# Building a Minibinder Around M24 on a Fungal RNase H-like Domain

M24 is the residue to notice first. It is a long, flexible, greasy methionine in a loop of the target, with P20, L21, L22 and L23 before it and P25, D26 and F27 after. Nearby lie a strand running from P60 to K67 and a helix carrying K91, Y94 and S95. The target is the reverse transcriptase RNase H-like domain of the rust fungus Austropuccinia psidii MF-1.

Every structure and every verdict below is a prediction model's reading of the interface; none was measured in a lab.

Target sequence: MTVDRVKAFESLKEALTTAPLLLMPDFKLPFKLYIDASGDGLGAALHQVQIINDKPVERPICFISRKIKPTEARYGASQMECLCLVWALEKLNYSLEGCVFEVITDCTDVKSLLNMKTPNRHMLRWQIAIQEHRSNMTIVHKNADGLSR

The starting design was a 93-residue minibinder. Its first helix was modelled along the M24 loop and up to Y94 and K91, while its first strand paired with the target strand at S65. It served as the first reference.

Starting design: SNPYSPLDIDNLKGRIRLLKGALKELEEQEEIAEHGDPEGTGNRNLAMIGFDENGRPVVITANSLDLEQVRKAKRLVEKQIEIAEKELKKKEQ

Co-folded model of the target and the binder:
């Protein structure tokens, strides 16, 4: 066993004990799911607003990301954002099952694409993949300026 | 001692789901570490580590761990699931 393995073990131990302050979710309250896709990858952040000391406090619960597959690089920006949502719901299904949540995106087309009545094969598969969440999910468009200073 | 005993049933069930999601992510990372990543998509998954109200760490997802680190993280999460599920059975009697 080398020094590098000892450092790796201590790094995991430190990650388990010094992680950023995350809010423990209350599974009886709604969640917010932020999604963002780029040419390099897919990302999502799960948040929740809780009332702490009579004030609303929004904190992160978890973050996920992955790289784009070569076959995915040809998607347009709106399709990539839809893919991001489908992927995030699949990854977070255990956490979101039975919970109410908002999906927050800066892409204006995501809601219409996932609700279109004459989808192509790819969009149909994505619409089917999110079907179990439709009754608990609201897709909200947020302008990037609405969150920044 | 038992971080799950003060939780109501709905929040205990939610906590168990969150732990099971973390375990599933670790299983994927173990597969990648043992057999490679033919689709090239595993390198950017983030490890998410939070704390419960007693200060005990909870692993939600993991990435970039080597095989031994993944296996250790899996054993930790599996133990937490076992403890939480035993508490759930007590509350549902």
């Amino acid at each position: 066993m080398t020094v590098d393995r000892v450092k790796a073990f201590e790094s995991l131990k430190e990650a388990l004990t010094t992680a950023p302050l995350l809010l423990m979710p209350d599974f009886k309250l709604p969640f917010k799911l932020y999604i963002d896709a780029s040419g390099d990858g897919l990302g999502a952040a799960l948040h929740q607003v809780q009332i702490i000391n009579d004030k609303p406090v929004e904190r992160p619960i978890c973050f996920i990301s992955r790289k784009i597959k070569p076959t995915e690089a040809r998607y347009g920006a709106s399709q990539m954002e839809c893919l991001c949502l489908v992927w995030a719901l699949e990854k977070l299904n255990y956490s979101l099952e039975g919970c109410v949540f908002e999906v927050i995106t800066d892409c204006t087309d995501v809601k219409s694409l996932l609700n279109m009545k004459t989808p192509n094969r790819h969009m149909l598969r994505w619409q089917i993949a999110i079907q179990e969440h439709r009754s608990n999910m609201t897709i909200v468009h947020k302008n990037a300026d609405g969150l920044s200073r | 001692s038992n971080p799950y005993s003060p939780l109501d049933i709905d929040n205990l069930k939610g906590r168990i789901r969150l732990l099971k999601g973390a375990l599933k992510e670790l299983e994927e990372q173990e597969e990648i570490a043992e057999h490679g990543d033919p689709e090239g998509t595993g390198n950017r998954n983030l490890a998410m580590i939070g704390f419960d109200e007693n200060g005990r760490p909870v692993v939600i997802t993991a990435n970039s761990l080597d095989l031994e680190q993944v296996r250790k993280a899996k054993r930790l999460v599996e133990k937490q699931i076992e403890i939480a599920e035993k508490e759930l059975k007590k509350k549902e009697q």

## The strand edge at S65 and R66

The first mutant carried R44→L, N45→T and I60→T, and it was inferior by the score. In the reference, R44 on the binder's first strand lay against the target's R66, and its neighbor N45 paired backbone to backbone with S65. T45 kept that pairing, but L44 only grazed S65 and R66. I60, on the second strand, had no steady contact before or after. The pose shifted too, bringing I49 against I61. Thinner cover of R66 may have contributed, though the three replacements cannot be separated. The reference stayed.

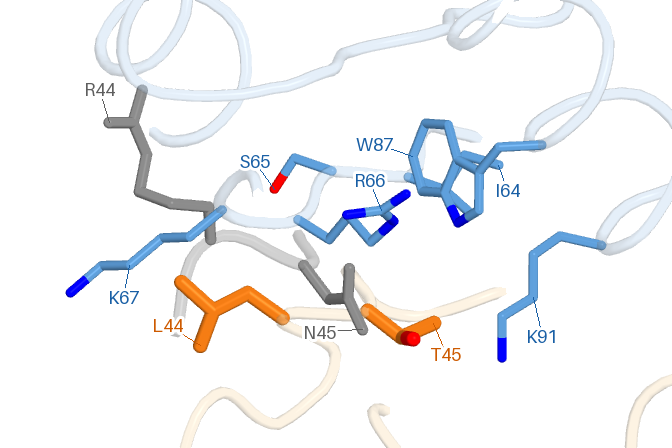
R44→L and N45→T near the target's S65 and R66, with old side chains in gray, new ones in orange and target residues in blue. The close-ups each come from a single predicted structure, whose polar contacts are dashed; only those that persist from model to model count as bonds in the text.

## The helix and strands around M24

Next came R15→D, F51→K and V59→I, a combination far inferior by the score. R15, on the helix, had rested on M24; F51, on the first strand, only brushed it; V59, on the second strand, covered L16. The model found no placement it trusted for this mutant, so its new contacts cannot be read. One plausible cause is that D15 would set a negative charge beside greasy M24. The reference was unchanged.

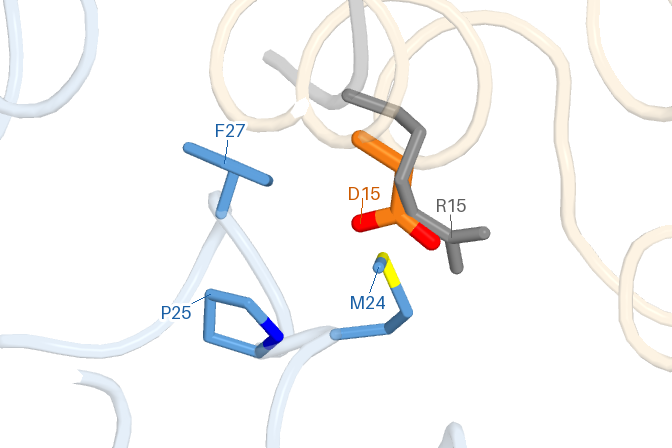
R15→D beside the target's M24, P25 and F27.

A mutant with D8→N, M48→L and F51→M was expected to reduce affinity by a large margin. D8, in the loop before the helix, had formed a salt bridge with the target's K28, while M48 and F51 on the first strand lightly touched L22 and M24. Again no reliable pose emerged. N8 has no charge to offer K28, which may be part of the story. The starting design remained the reference.

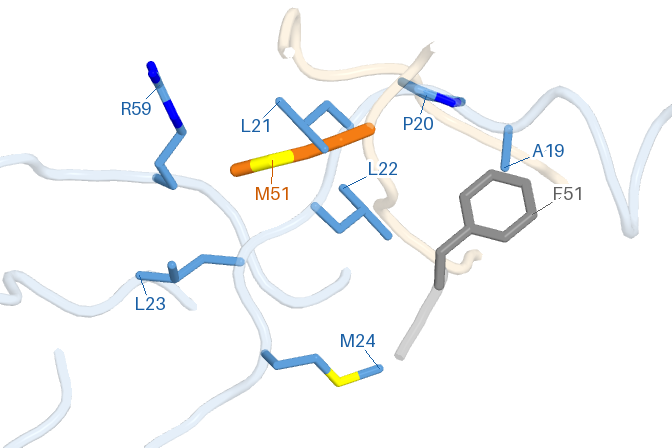
F51→M laid onto the reference's pose, near the target's L22, L23 and M24.

The combination of N11→L, R17→F and P57→H was also far inferior by the score. On the reference's helix, the side chain of N11 hydrogen-bonded to D26 and to the backbone of F27, and that of R17 reached the backbone of Y94 and E97. P57, on the second strand, merely skimmed L16. The mutant's position could not be predicted with confidence. Leucine and phenylalanine side chains cannot hydrogen-bond, so losing those polar links probably hurt. The reference held.

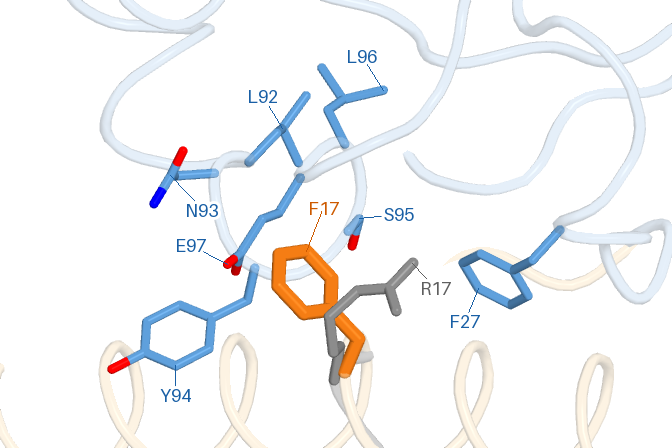
R17→F laid onto the reference's pose, near the target's Y94, S95 and E97.

## From P25 across to K91

G14→L, N43→K and R44→M came together in the next mutant, which was superior by the score. G14, on the helix, had only neared F27; L14 packed against P25, F27 and F31. K43, in the loop before the first strand, gave up N43's contact with K67 for a light one with R66, and M44 swung from R66 to W87 and K91. As the pose shifted, Y4 and L7 settled on M24 and D10 moved from K28 to F27. N11's hydrogen bond to D26 and E39's salt bridge with K69 disappeared. The added greasy contact from L14 likely helped, but its share is unproven. This mutant became the reference.

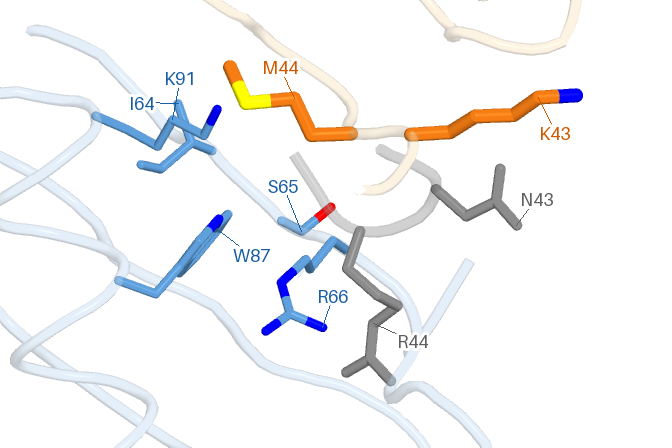
N43→K and R44→M near the target's R66, W87 and K91.

From there, L14→P, L18→R and G40→M made a mutant far inferior by the score. L18, one helix turn after L14, had packed on P25 and S95, while G40 sat in a loop close to K69. No dependable pose was returned. R18 would bring a positive charge up to nonpolar P25, a possible reason. The reference did not change.

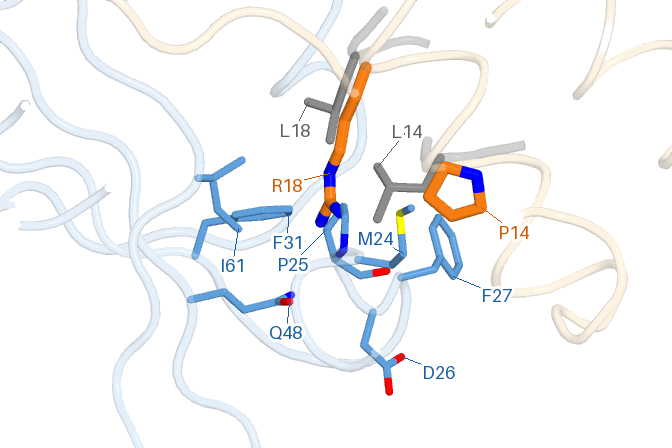
L14→P and L18→R laid onto the reference's pose, near the target's P25, F27 and F31.

E28→Y and N45→L were then tried as a pair, and affinity was expected to be greatly reduced. E28, farther along the helix, had held K91 in a salt bridge. N45 had met S65 twice, through its backbone and through its side chain. The model could not settle on a binding position. Tyrosine carries no negative charge for K91, and leucine's side chain cannot hydrogen-bond to S65, so both replacements probably cost polar partners. The reference stayed in place.

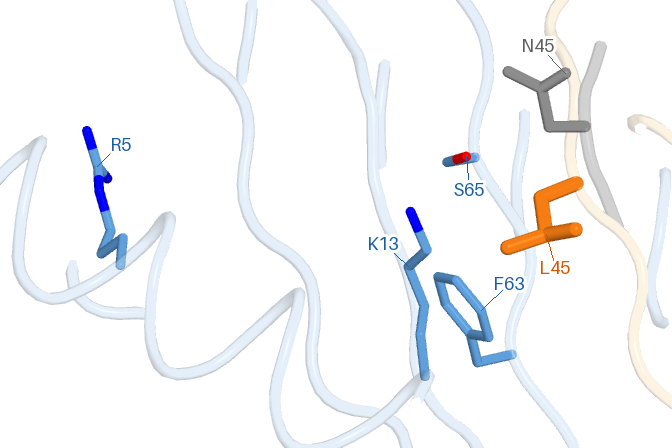
N45→L near the target's S65 and R5.

## The D26 loop and the F63 strand

The mutant with N11→S, R15→S and V58→I came out level with the reference by the score. S11 only grazed P25, D26 and F27, where N11 had packed on D26 and hydrogen-bonded to the backbone of F27. S15 likewise made slight contact with M24 and P25 in place of R15's fuller packing. On the second strand, residue 58 skimmed L16 either way. The contacts thinned without a matching drop in score, and they do not explain why. The reference was kept.

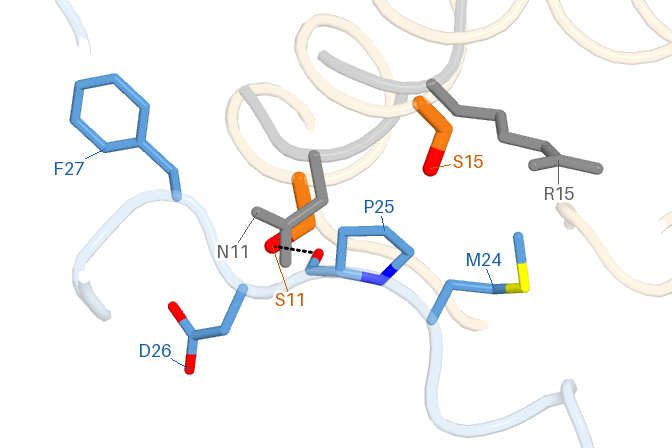
N11→S and R15→S near the target's M24, P25, D26 and F27.

L7→D with A47→L gave a mutant far inferior by the score. L7, in the loop before the helix, had packed on M24; A47, on the first strand, had paired backbone to backbone with F63. The model gave no pose firm enough to interpret. D7 would put a negative charge against greasy M24, which may have been costly, though the bulkier L47 could also be at fault. The reference carried on.

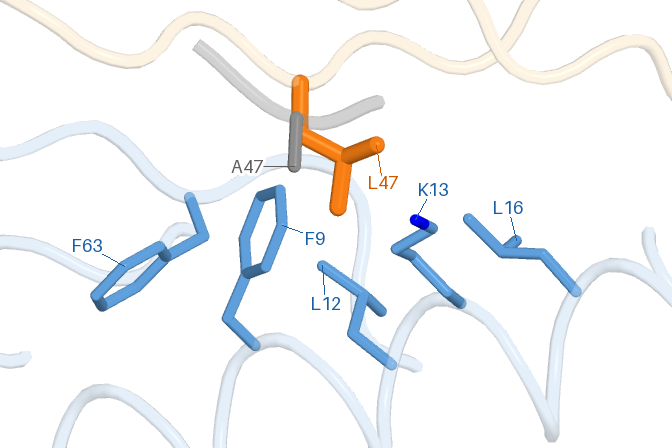
A47→L near the target's F63, F9 and L16.

## The chain start and the loop before the first strand

Y4→W, T41→V and N45→D were combined next, and the result was far inferior by the score. W4, near the chain start, lost the contact Y4 had made with M24. D45 kept both of N45's links to S65 and added a salt bridge with the target's R5. V41 still only brushed the target, near R66 and K69. Elsewhere, L14 and L18 came off P25, and I49 came off L23. The lost greasy contacts probably outweighed the new salt bridge. The reference remained.

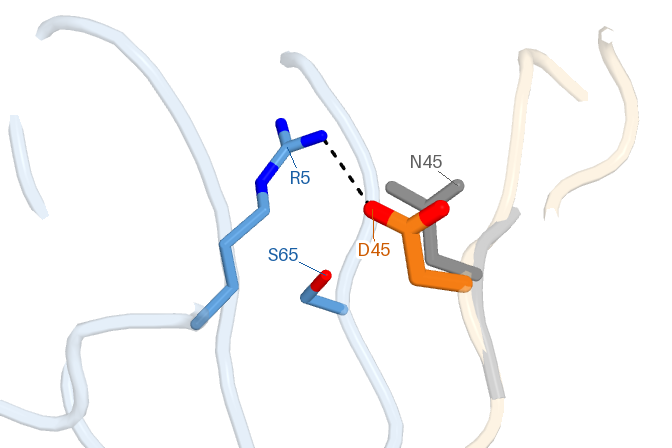
N45→D near the target's R5 and S65.

S1→P and G40→D produced a mutant that was expected to enhance affinity. Residue 1 had no steady contact before or after, and D40 lost even the faint touch G40 had made with K69. The contacts offer no explanation for the gain. This mutant became the reference.

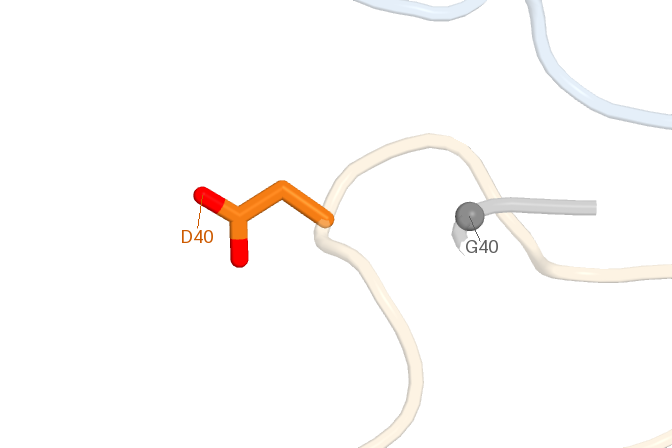
G40→D in its loop, where no target residue is close enough to be drawn.

## The strand facing L21, L22 and L23

K43→N and I49→P yielded a mutant with no real change by the score. K43 had paired its backbone with K67 while sitting near the like-charged R5; N43 only grazed S65, R66 and K67. I49, on the first strand, had packed on L12 and L16, whereas P49 met L16, L23 and I61. R15 gained P25, L18 gained I61 and A47 gained F9, but N45 lost R5 and V59 lost F9. These exchanges may simply have balanced. The reference was retained.

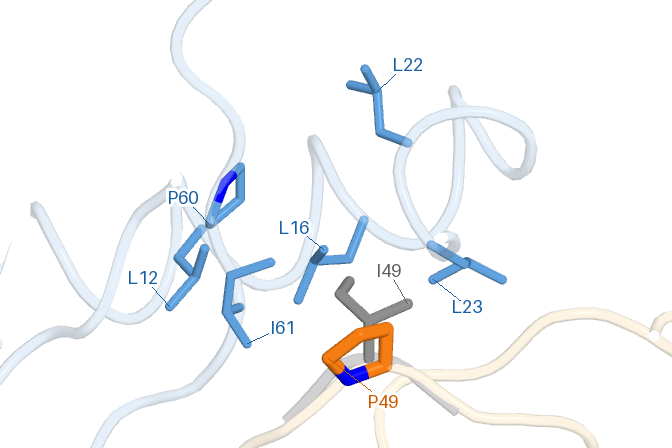
I49→P near the target's L16, L23 and I61.

The same I49→P returned alongside N2→S and R15→L, and this mutant was superior by the score. L15 packed on L23 and P25 instead of M24, which P6 now covered. P49 lay on L21, L22 and L23, and L18 added F31 and I61. F51 left M24, V59 left F9, and residue 2 touched nothing steadily in either version. Exchanging a charged side chain for a greasy one at position 15 probably suited this nonpolar patch, but the gain belongs to the set. The mutant became the reference.

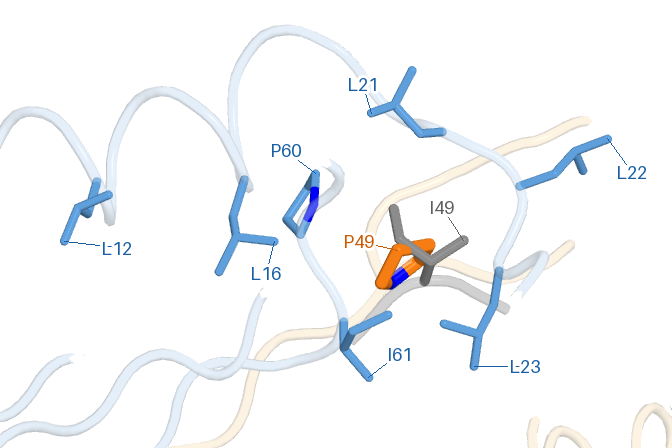
I49→P near the target's L21, L22 and L23.

L14→R, R17→S and P49→F followed, and the mutant was inferior by the score. R14 kept F27 but lost P25 and F31. S17 held its hydrogen bond to the backbone of Y94 but not R17's salt bridge with E97. F49 moved to L16, L23 and M24 and added a backbone pairing with I61. D8 regained K28, N11 regained its hydrogen bond to D26, and Y4 reached M24, while P6 left M24. The missing positive charge opposite E97 may have counted against it. The reference stood.

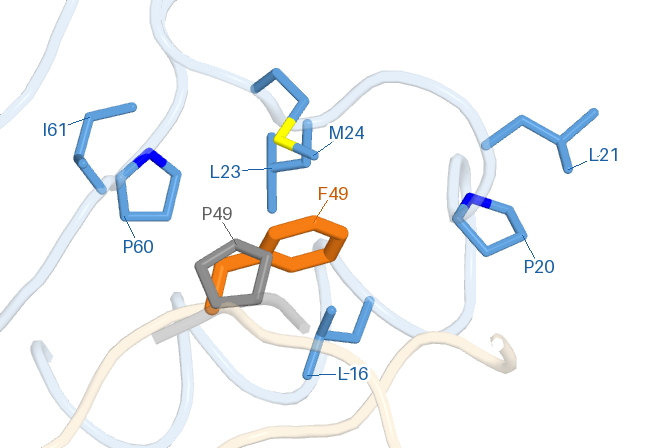
P49→F near the target's L16, L23, M24 and I61.

With L14→I and P49→Y, affinity was expected to fall sharply. I14 touched F27 and K28 but no longer P25 or F31. Y49 packed on L16 and paired its backbone with I61, leaving L21, L22 and L23. D8 bridged to K28, and N11 hydrogen-bonded to D26 and the backbone of K28, yet P6 lost M24 and L15 lost L23. Reduced greasy cover is a likely reason, and the new polar contacts did not make up for it. The reference was unchanged.

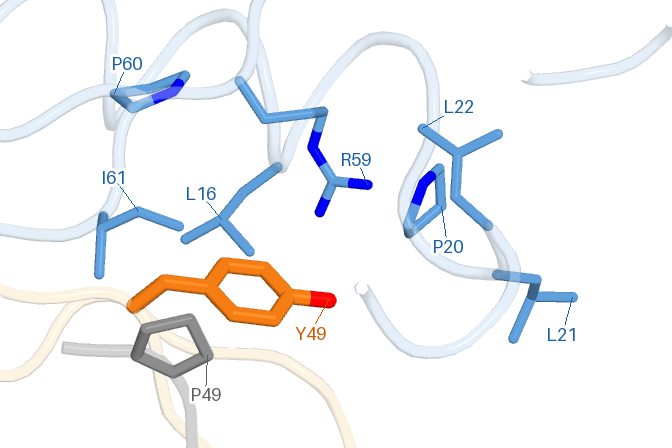
P49→Y near the target's L16, L21, L22 and I61.

## The helix face from F31 to E97

N11→S, L14→V and K24→S gave a mutant far inferior by the score. S11 only brushed P25 and D26, V14 kept P25 and F27 but lost F31, and S24 barely reached Y94, where K24 had packed. E25 did gain packing on K91. All three new side chains are smaller, so the interface was probably filled less well. The reference stayed.

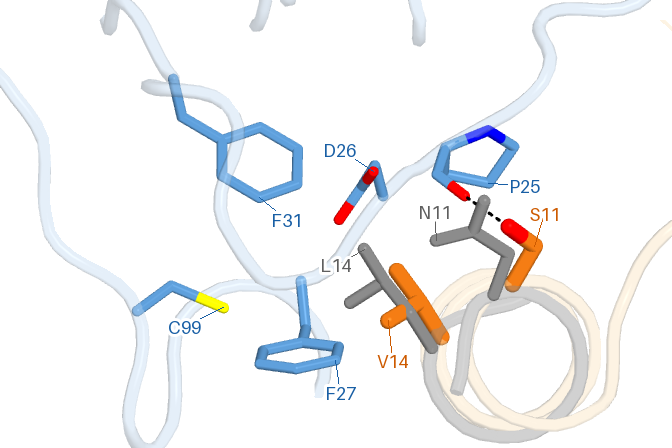
N11→S and L14→V near the target's P25, D26, F27 and F31.

R17→K, A47→N and M48→A were far inferior by the score as a group. R17 had bridged to E97 and packed on Y94 and S95, A47 had paired its backbone with F63, and M48 had covered C62. With no trustworthy pose, the new contacts stay unknown. A48 is probably too small to cover C62 as methionine did. The reference persisted.

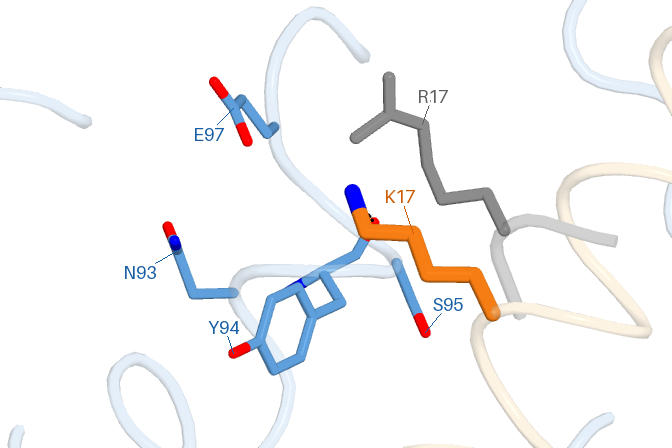
R17→K near the target's Y94, S95 and E97.

L15→M, R17→Q and E39→F made another mutant far inferior by the score. M15 packed on P25 and F27 but lost L23. Q17 still reached Y94 but lost S95 and the salt bridge with E97. F39, in the loop, had no steady contact, where E39 had lightly touched K69. M44 gained W87 and K91, while P6 left M24 and L18 left P25 and F31. Glutamine is uncharged and cannot pair with E97 as arginine did, a likely part of the loss. The reference was not replaced.

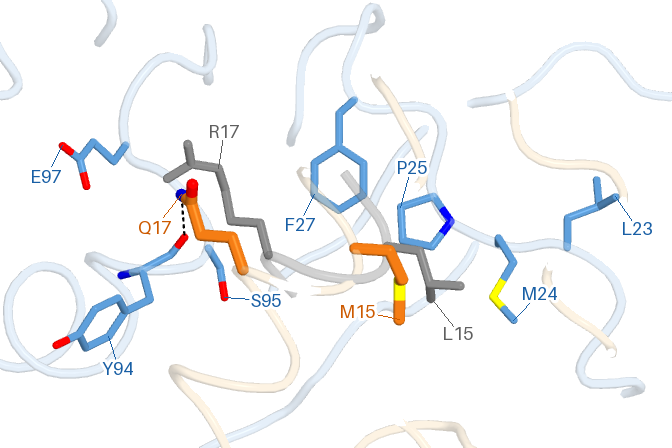
L15→M and R17→Q near the target's L23, P25, Y94 and E97.

The overall best was therefore the mutant that brought in N2→S, R15→L and I49→P, on top of G14→L, N43→K, R44→M, S1→P and G40→D. It was far superior by the score to the starting design.

Final design: PSPYSPLDIDNLKLLIRLLKGALKELEEQEEIAEHGDPEDTGKMNLAMPGFDENGRPVVITANSLDLEQVRKAKRLVEKQIEIAEKELKKKEQ

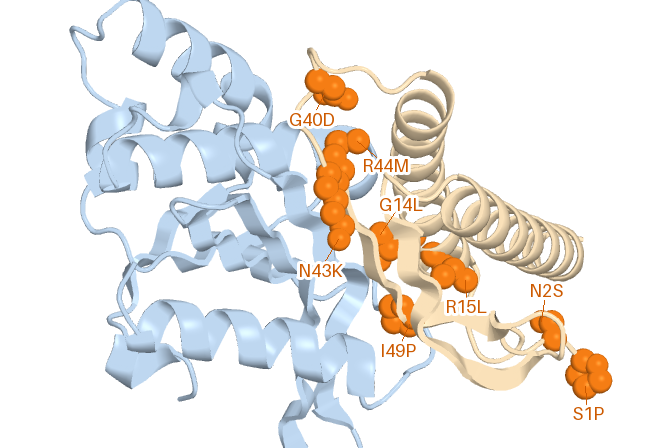
The whole final complex, with the target in pale blue, the binder in pale orange and the side chains that differ from the start as orange spheres.

## What this target wants from a binder

Around M24, P25 and F27, the predictions favored greasy side chains. Leucine at 14 was in the best design, and proline, arginine, isoleucine and valine there all appeared in inferior mutants. Leucine also served at 15 and 18, with P6 and L7 covering M24. Aspartate at 7 or 15 and arginine at 18 are best avoided, though each was tested only in company.

Toward Y94 and E97, the predictions favored arginine at 17. Phenylalanine, serine, lysine and glutamine there all came in inferior mutants, so positive charge alone may not be enough. Glutamates at 25 and 28 suited K91.

Along the strand, N45 met S65 through both backbone and side chain, and every mutant that replaced it was inferior. A47 and M48 are best left alone. Proline at 49 lay well on L21, L22 and L23, while the aromatic replacements there came in inferior mutants. Position 11 seemed more tolerant: serine was level in one mutant and far inferior in another. Because no replacement was tested alone, these are leanings to test, not rules.